Substitutions in a nanobody designed against the toxin RelE

The target was the addiction module toxin RelE from Candidatus Nomurabacteria: MLECKNMEIETVNKNIDDFLKNLEPTTNARTLRIIDFLSNYNYKLGLPYSRSLHDGLFELRIIGKKQVRIIYCFYNNKIYLLHGFVKKQNKIPKKDIDLAIERKNLLI

The starting nanobody, numbered sequentially along its chain, was: EVQLVESGGGLVQPGGSLRLSCAASGFTFSNALMAWFRQAPGKEREFVAESLMEDVAFYGASVVGRFTMSRDDSKNTVYLQMNSLRAEDTAVYYCAAAVWDDNDNGYQYWGQGTLVTVSS

Here is the predicted structure of the unmutated complex.
């Protein structure tokens, strides 16, 4: 059986780097493991870990004491992490979606 | 109706092993995030393990290296292999399931629990 190669993960800017760095250590460790999982499975990753949003955006879900979300996209055969936040409400707030769209548009 | 039924609990000596099972029904098992939690008397419920996919799991710090979670999608069942058991592992162990919805309340479905007692 052929092994799939990992798809490269990039953060789009310092803001998402800082988000990840500032997570509580246990939450950070879980988040980094899920990101590695995303790298391995790329387009094949789905529920319950990831779902498609709209406009080529995807939502990565890290369940724990805090509900971490990372919005990402695929571009030039890489995965770009666009925005990370802690979900406090049922819906992803419009501001977080809009920010992710803005950041994605800077790539294209 | 969603049901999660744990089994395999019992009395065991320190250093011993137990294997817990959780049979699931009432939802699409392959689309669910499955987990084990435990609650010792008088304590808050504690995260033990969660399955990301077949053979991939996260563990709580207190059990990493000693417990192994696995799942068998053909039997709608998850397992927790508990090795090197300690008195502090004494608790009621719960199976839990998270199905993605917009409410995002974590694990929505819970079993009745199975008691594990580790006593010298």

All structures and binding effects described here were predicted by computer, and none was measured in a laboratory.

The first design added F58E and D102Q to the starting nanobody, which served as the template. The predicted verdict was neutral. In the template, F58 in CDR2 lay against the target's helical residues R30, R33 and I34, and D102 in CDR3 formed a salt bridge with the target's R51. The variant could not be placed reliably, so it was unclear how it tolerated both changes. The template was kept.

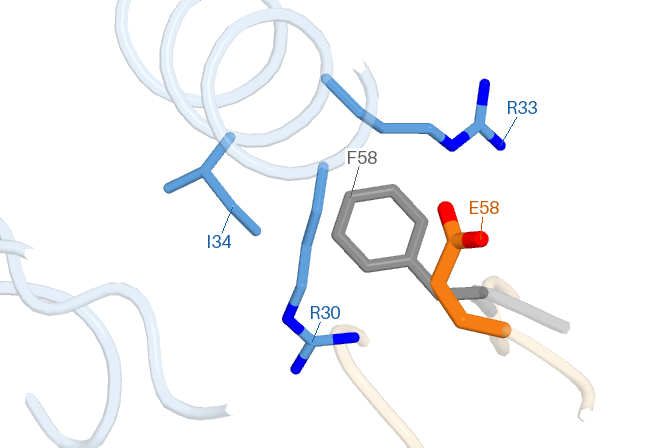
F58E beside target R30, R33 and I34, with the old side chain gray, the new one orange and target residues blue. The close-ups each come from a single predicted structure, whose polar contacts are dashed; the text counts only contacts that most of the models share.

S51W, V99D and W100E together were classed as affinity-reducing in the prediction. Binder S51 and V99 only grazed the target, but W100 in CDR3 spread across its L47, P48, S50, R51, E59 and R61. Glutamate could hardly replace that broad ring, although without a dependable model the blame could not be divided.

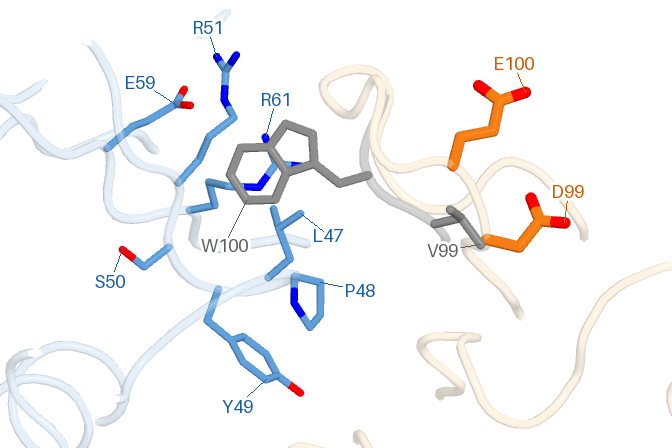
W100E and V99D with target L47, P48, Y49, S50, R51, E59 and R61.

With M53W, predicted association was disfavored relative to the template. The flexible methionine in CDR2 had rested on the target's F37 and Y41. Tryptophan often suits aromatic neighbors, but its rigid ring may not have fitted this version of the loop. Its position remained uncertain.

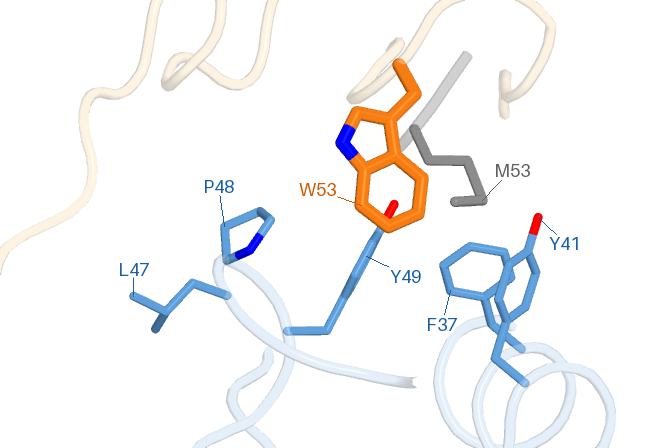
M53W with target F37, Y41, L47, P48 and Y49.

The N31M, D102Y and G106W variant was modelled as a weaker binder than the template. N31 in CDR1 had brushed the target's L47 and P48, and G106 in CDR3 its R61, I63 and Q67. Added bulk or removal of the charge facing R51 could have mattered, but no trustworthy complex emerged to distinguish them.

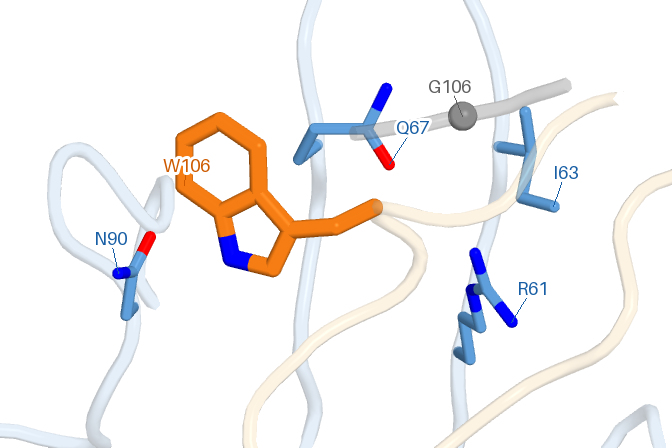
G106W laid onto the earlier design's pose, near target R61, I63, Q67 and N90.

V56Y, F58E and D102L were flagged as lowering predicted affinity. Binder V56 had packed against the target's F37. Because F58E also appeared in the neutral first design, suspicion fell on the larger ring at 56 or the leucine at 102, though the binding geometry was unresolved.

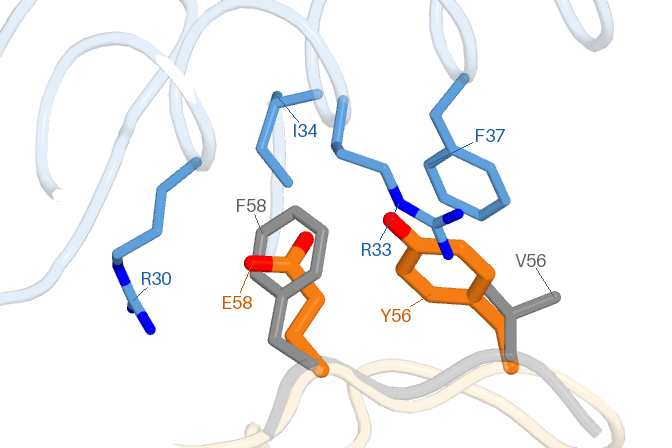
F58E and V56Y laid onto the earlier design's pose, near target R30, R33, I34 and F37.

Next came N31I with D104F, which left predicted binding about the same. Like the asparagine, I31 only skimmed the target's L47 and P48. D104 in CDR3 had formed salt bridges with the target's R61, R69 and K87, whereas F104 made only light contact with Q67, R69 and K87. The contacts did not explain why losing those bridges cost so little. Neither substitution was kept.

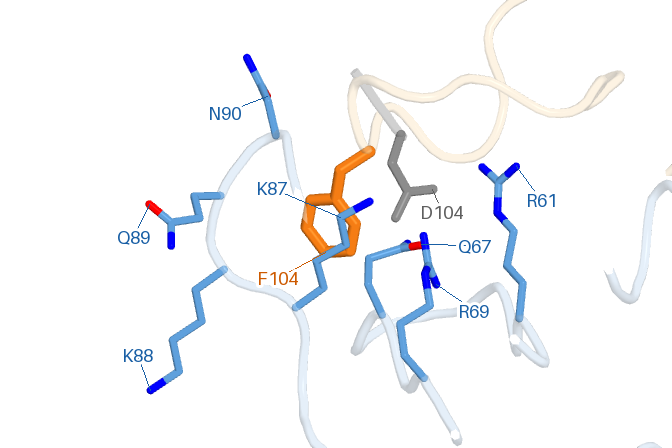
D104F with target R61, Q67, R69, K87, K88, Q89 and N90.

For M53F with W100L, the computed verdict was a loss. No convincing arrangement was found. Leucine preserved the hydrophobic character of binder position 100 but offered much less surface to the target's loop and strands, a plausible cost that could not be separated from the new ring at 53.

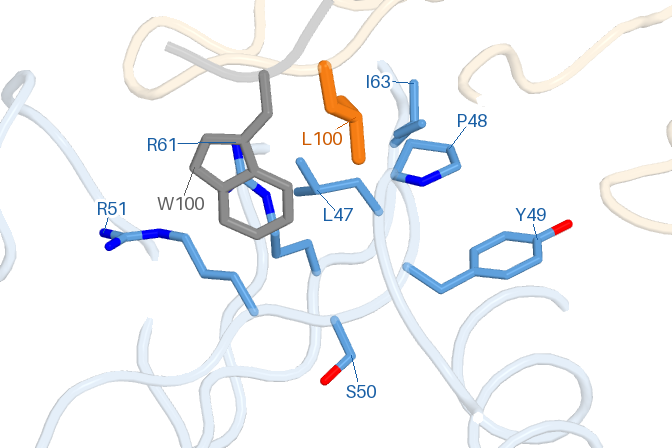
W100L with target L47, P48, Y49, S50, R51, R61 and I63.

L52I was classed as neutral for predicted affinity. L52 in CDR2 had packed against the target's I34, F37 and Y49 and hydrogen-bonded to Y49 through the backbone. An isomer of similar size might have done the same, but its placement was uncertain, and leucine stayed.

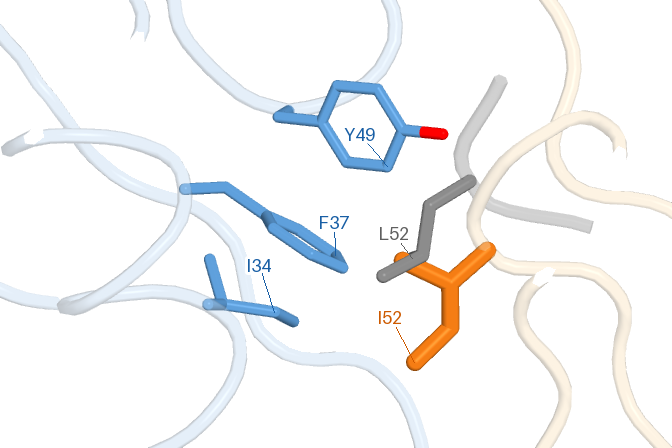
L52I with target I34, F37 and Y49.

For the binder carrying F29I, W100Y and D102R, modelled association was less favorable than for the template. F29 in CDR1 had no lasting target contact. Tyrosine reduced the ring at 100, and arginine put a positive charge where the binder had paired with the target's R51. Either could have hurt, but the complex was too uncertain to tell.

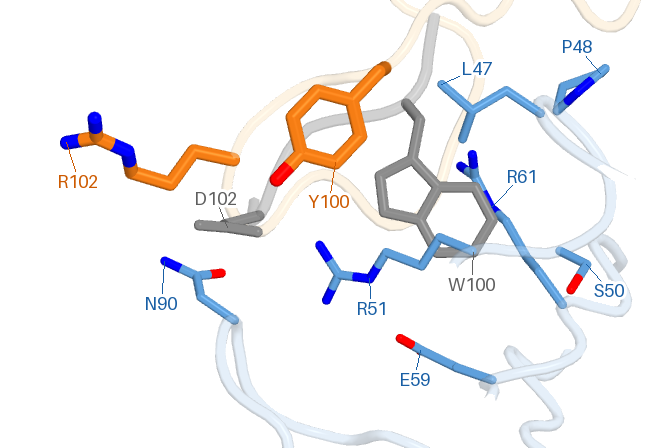
W100Y and D102R laid onto the earlier design's pose, near target L47, P48, S50, R51, E59, R61 and N90.

The M53V and W100K variant was expected to be the weaker binder. Valine had less reach toward the target's F37 and Y41, while lysine swapped a flat ring for a positive charge near its R51 and R61. With no reliable structure, these remained possible explanations.

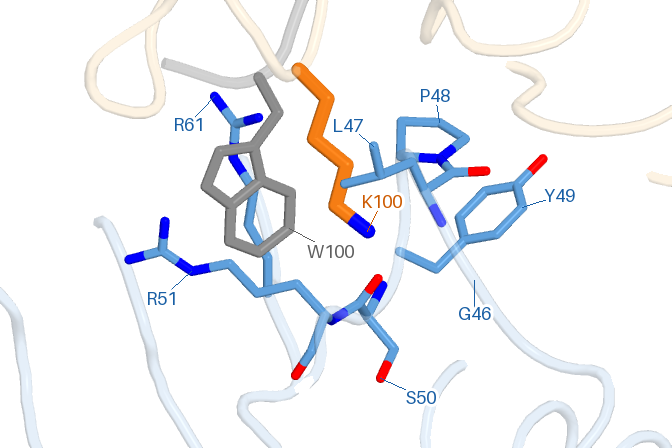
W100K laid onto the earlier design's pose, near target G46, L47, P48, Y49, S50, R51 and R61.

V56I with D102K sent predicted affinity down. Isoleucine added just one carbon beside the target's F37, whereas lysine reversed the charge facing its R51. Repulsion seemed the likelier cause, although neither substitution was tested alone and the variant's orientation was unclear.

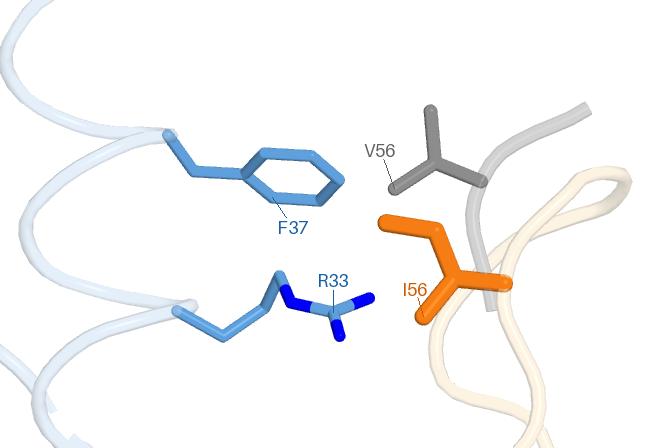
V56I with target R33 and F37.

The next design carried A32S, which was predicted to hurt binding. A32 in CDR1 had made only glancing contact with the target's P48, and serine could not be placed with confidence. The contacts offered no explanation.

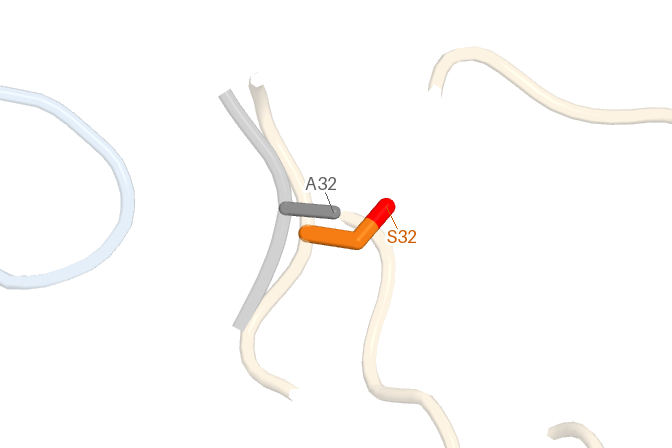
A32S, with no target residue close enough to be drawn.

D102N was judged a loss in predicted binding. Asparagine kept the shape of aspartate but lacked the charge for a salt bridge with the target's R51. That could not be the whole story, since the uncharged D102Q had been tolerated alongside F58E, and no firm model settled the difference.

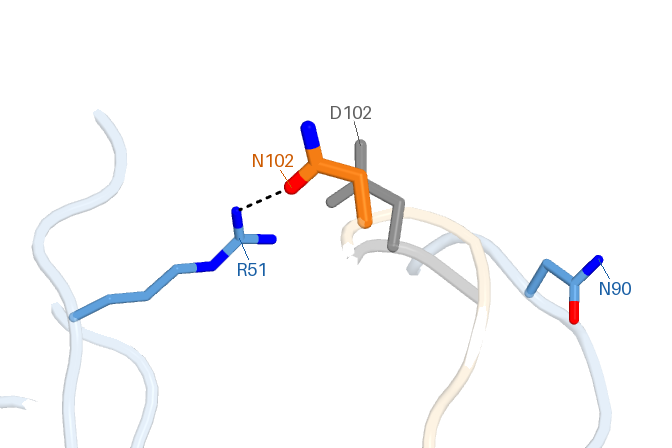
D102N with target R51 and N90.

A57F with G106T fell into the affinity-reducing class by computation. Binder A57 had only brushed the target's R33, and G106 was similarly peripheral. Larger residues may have crowded the interface or strained their loops, but the structure was unresolved. The starting nanobody remained the template.

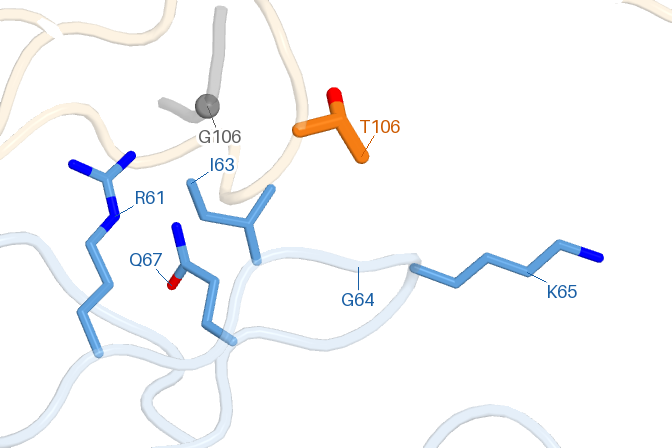
G106T with target R61, I63, G64, K65 and Q67.

With L52G and N105L, predicted association was strongly favored over the template. G52 gave up leucine's packing but retained the backbone hydrogen bond to the target's Y49. In CDR3, N105 had made no steady contact, whereas L105 lay against the target's Q67, K87, K88 and Q89 and formed a backbone hydrogen bond with Q67. The hydrocarbon stems of these polar side chains can make a good surface for leucine.

Elsewhere, binder N31 settled against target L47 and binder D104 gained a backbone hydrogen bond to R69, while binder N103 stopped packing on N90. The new CDR3 contacts and a more flexible CDR2 could both have contributed, and their effects were not separated. This design became the template.

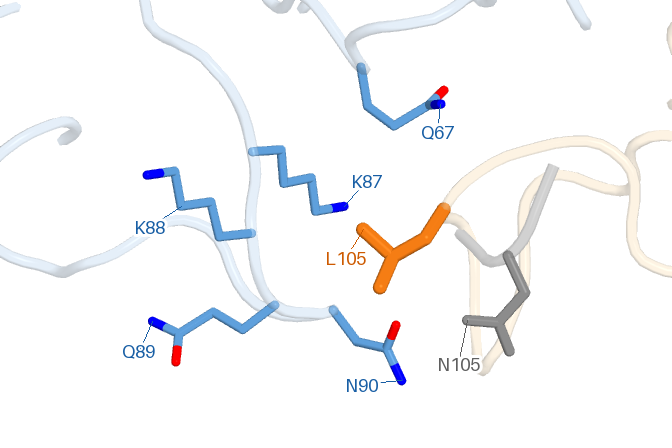
N105L with target Q67, K87, K88, Q89 and N90.

The N31D, L33M and F58W variant, built on that new template, was predicted to be the stronger binder. D31 still touched the target's L47, and M33 in CDR1 kept leucine's contacts with P48, Y49 and I63. W58 lay against the target's R30 and R33, where F58 had met R33 and I34. A broader ring suits arginine's flat charged group, and aspartate might complement this basic target, but no single substitution could be credited. All three were carried forward.

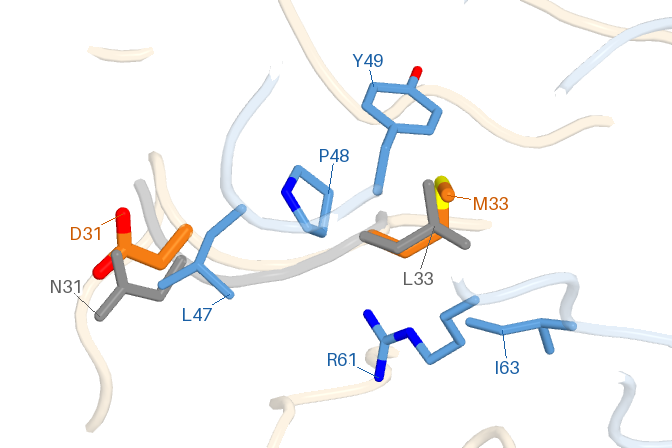
L33M and N31D with target L47, P48, Y49, R61 and I63.

M53W, tried again on the updated template, raised predicted affinity. Methionine had by then been touching the target's F37, Y41 and Y49. Tryptophan kept those contacts, reached L45 and G46, and hydrogen-bonded to the backbone of L47, using a ring NH that methionine lacks. The same substitution had been unfavorable in the starting nanobody. Perhaps the neighboring G52 now let the loop accommodate it, although other positions had changed too. W53 joined the template.

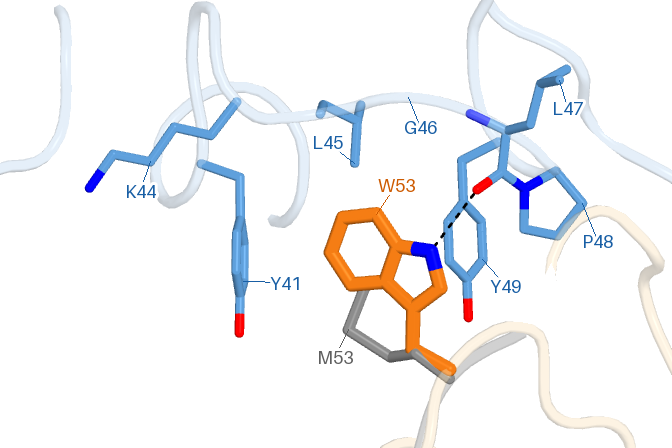
M53W with target Y41, K44, L45, G46, L47, P48 and Y49.

Then came G52Y, which was predicted to hurt binding severely. Glycine had contributed only its backbone hydrogen bond to the target's Y49. No credible complex was obtained, but a large ring may have crowded a region now shared with binder W53 and W58. Since leucine and isoleucine had been comparable earlier, any need for glycine might have been specific to this template.

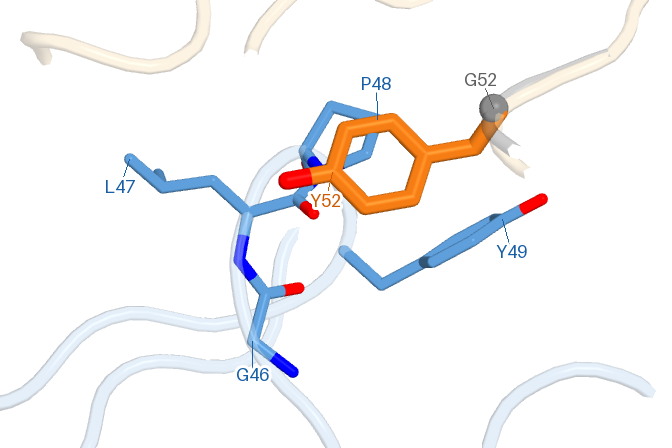
G52Y laid onto the earlier design's pose, near target G46, L47, P48 and Y49.

For G52A with D104S, the computed verdict was a large loss. Template D104 had salt bridges with the target's R61, R69 and K87 and backbone hydrogen bonds to R69 and N90, despite lying near the like-charged E59. Serine could not form those bridges, and even alanine might have disturbed the backbone at 52. The variant could not be positioned reliably, and the earlier tolerance of D104F cautioned against blaming charge alone. The template was unchanged.

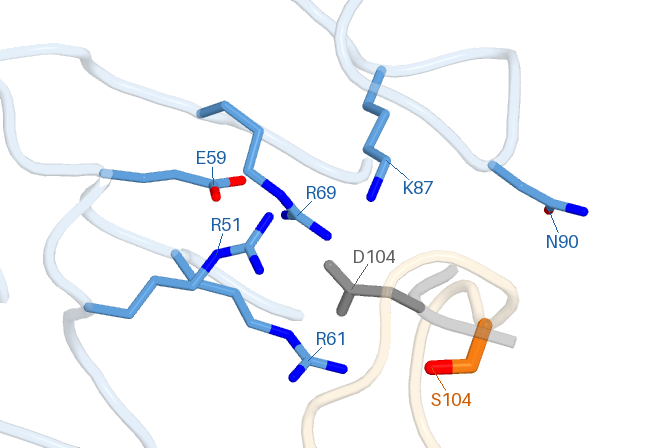
D104S with target R51, E59, R61, R69, K87 and N90.

The best design therefore carried N31D, L33M, L52G, M53W, F58W and N105L. It had a confidently modelled interface and far better predicted binding than the starting nanobody. Its sequence was: EVQLVESGGGLVQPGGSLRLSCAASGFTFSDAMMAWFRQAPGKEREFVAESGWEDVAWYGASVVGRFTMSRDDSKNTVYLQMNSLRAEDTAVYYCAAAVWDDNDLGYQYWGQGTLVTVSS

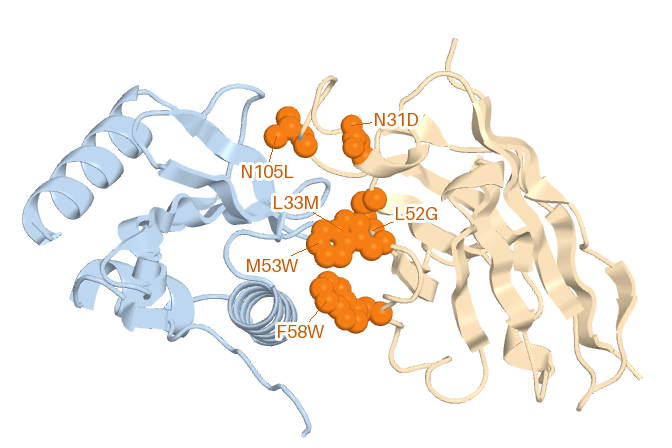
The whole final complex, with the target pale blue, the binder pale orange and side chains that differ from the start as orange spheres.

Against this target, the predictions favored broad aromatic side chains around the target's L47–Y49 loop and the adjoining helix and strands. Binder W100 covered L47 through R51 along with E59 and R61, and every design that replaced it fared worse, though always with other substitutions present. W53 fitted between the helical F37 and Y41 and the loop, in a CDR2 that had glycine at 52. W58 ended up against R33, I34, F37 and Y49. Smaller hydrophobic residues completed the surface, with binder M33 on P48, Y49 and I63, V56 on F37, and L105 on K87, K88 and Q89. Binder Y107 also rested on I63.

Acidic residues faced the target's basic patches, with binder E50 paired to R30 and D104 to R61, R69 and K87, although the need for either charge was not tested alone. The predictions also favored keeping A32 and D102. They argued against shrinking W100, placing a positive charge at 102, enlarging G106 or restoring a side chain at 52 in the final loop, with only tyrosine at 52 among these tested in isolation. As M53W showed, a side chain's predicted value could depend on the rest of the binder.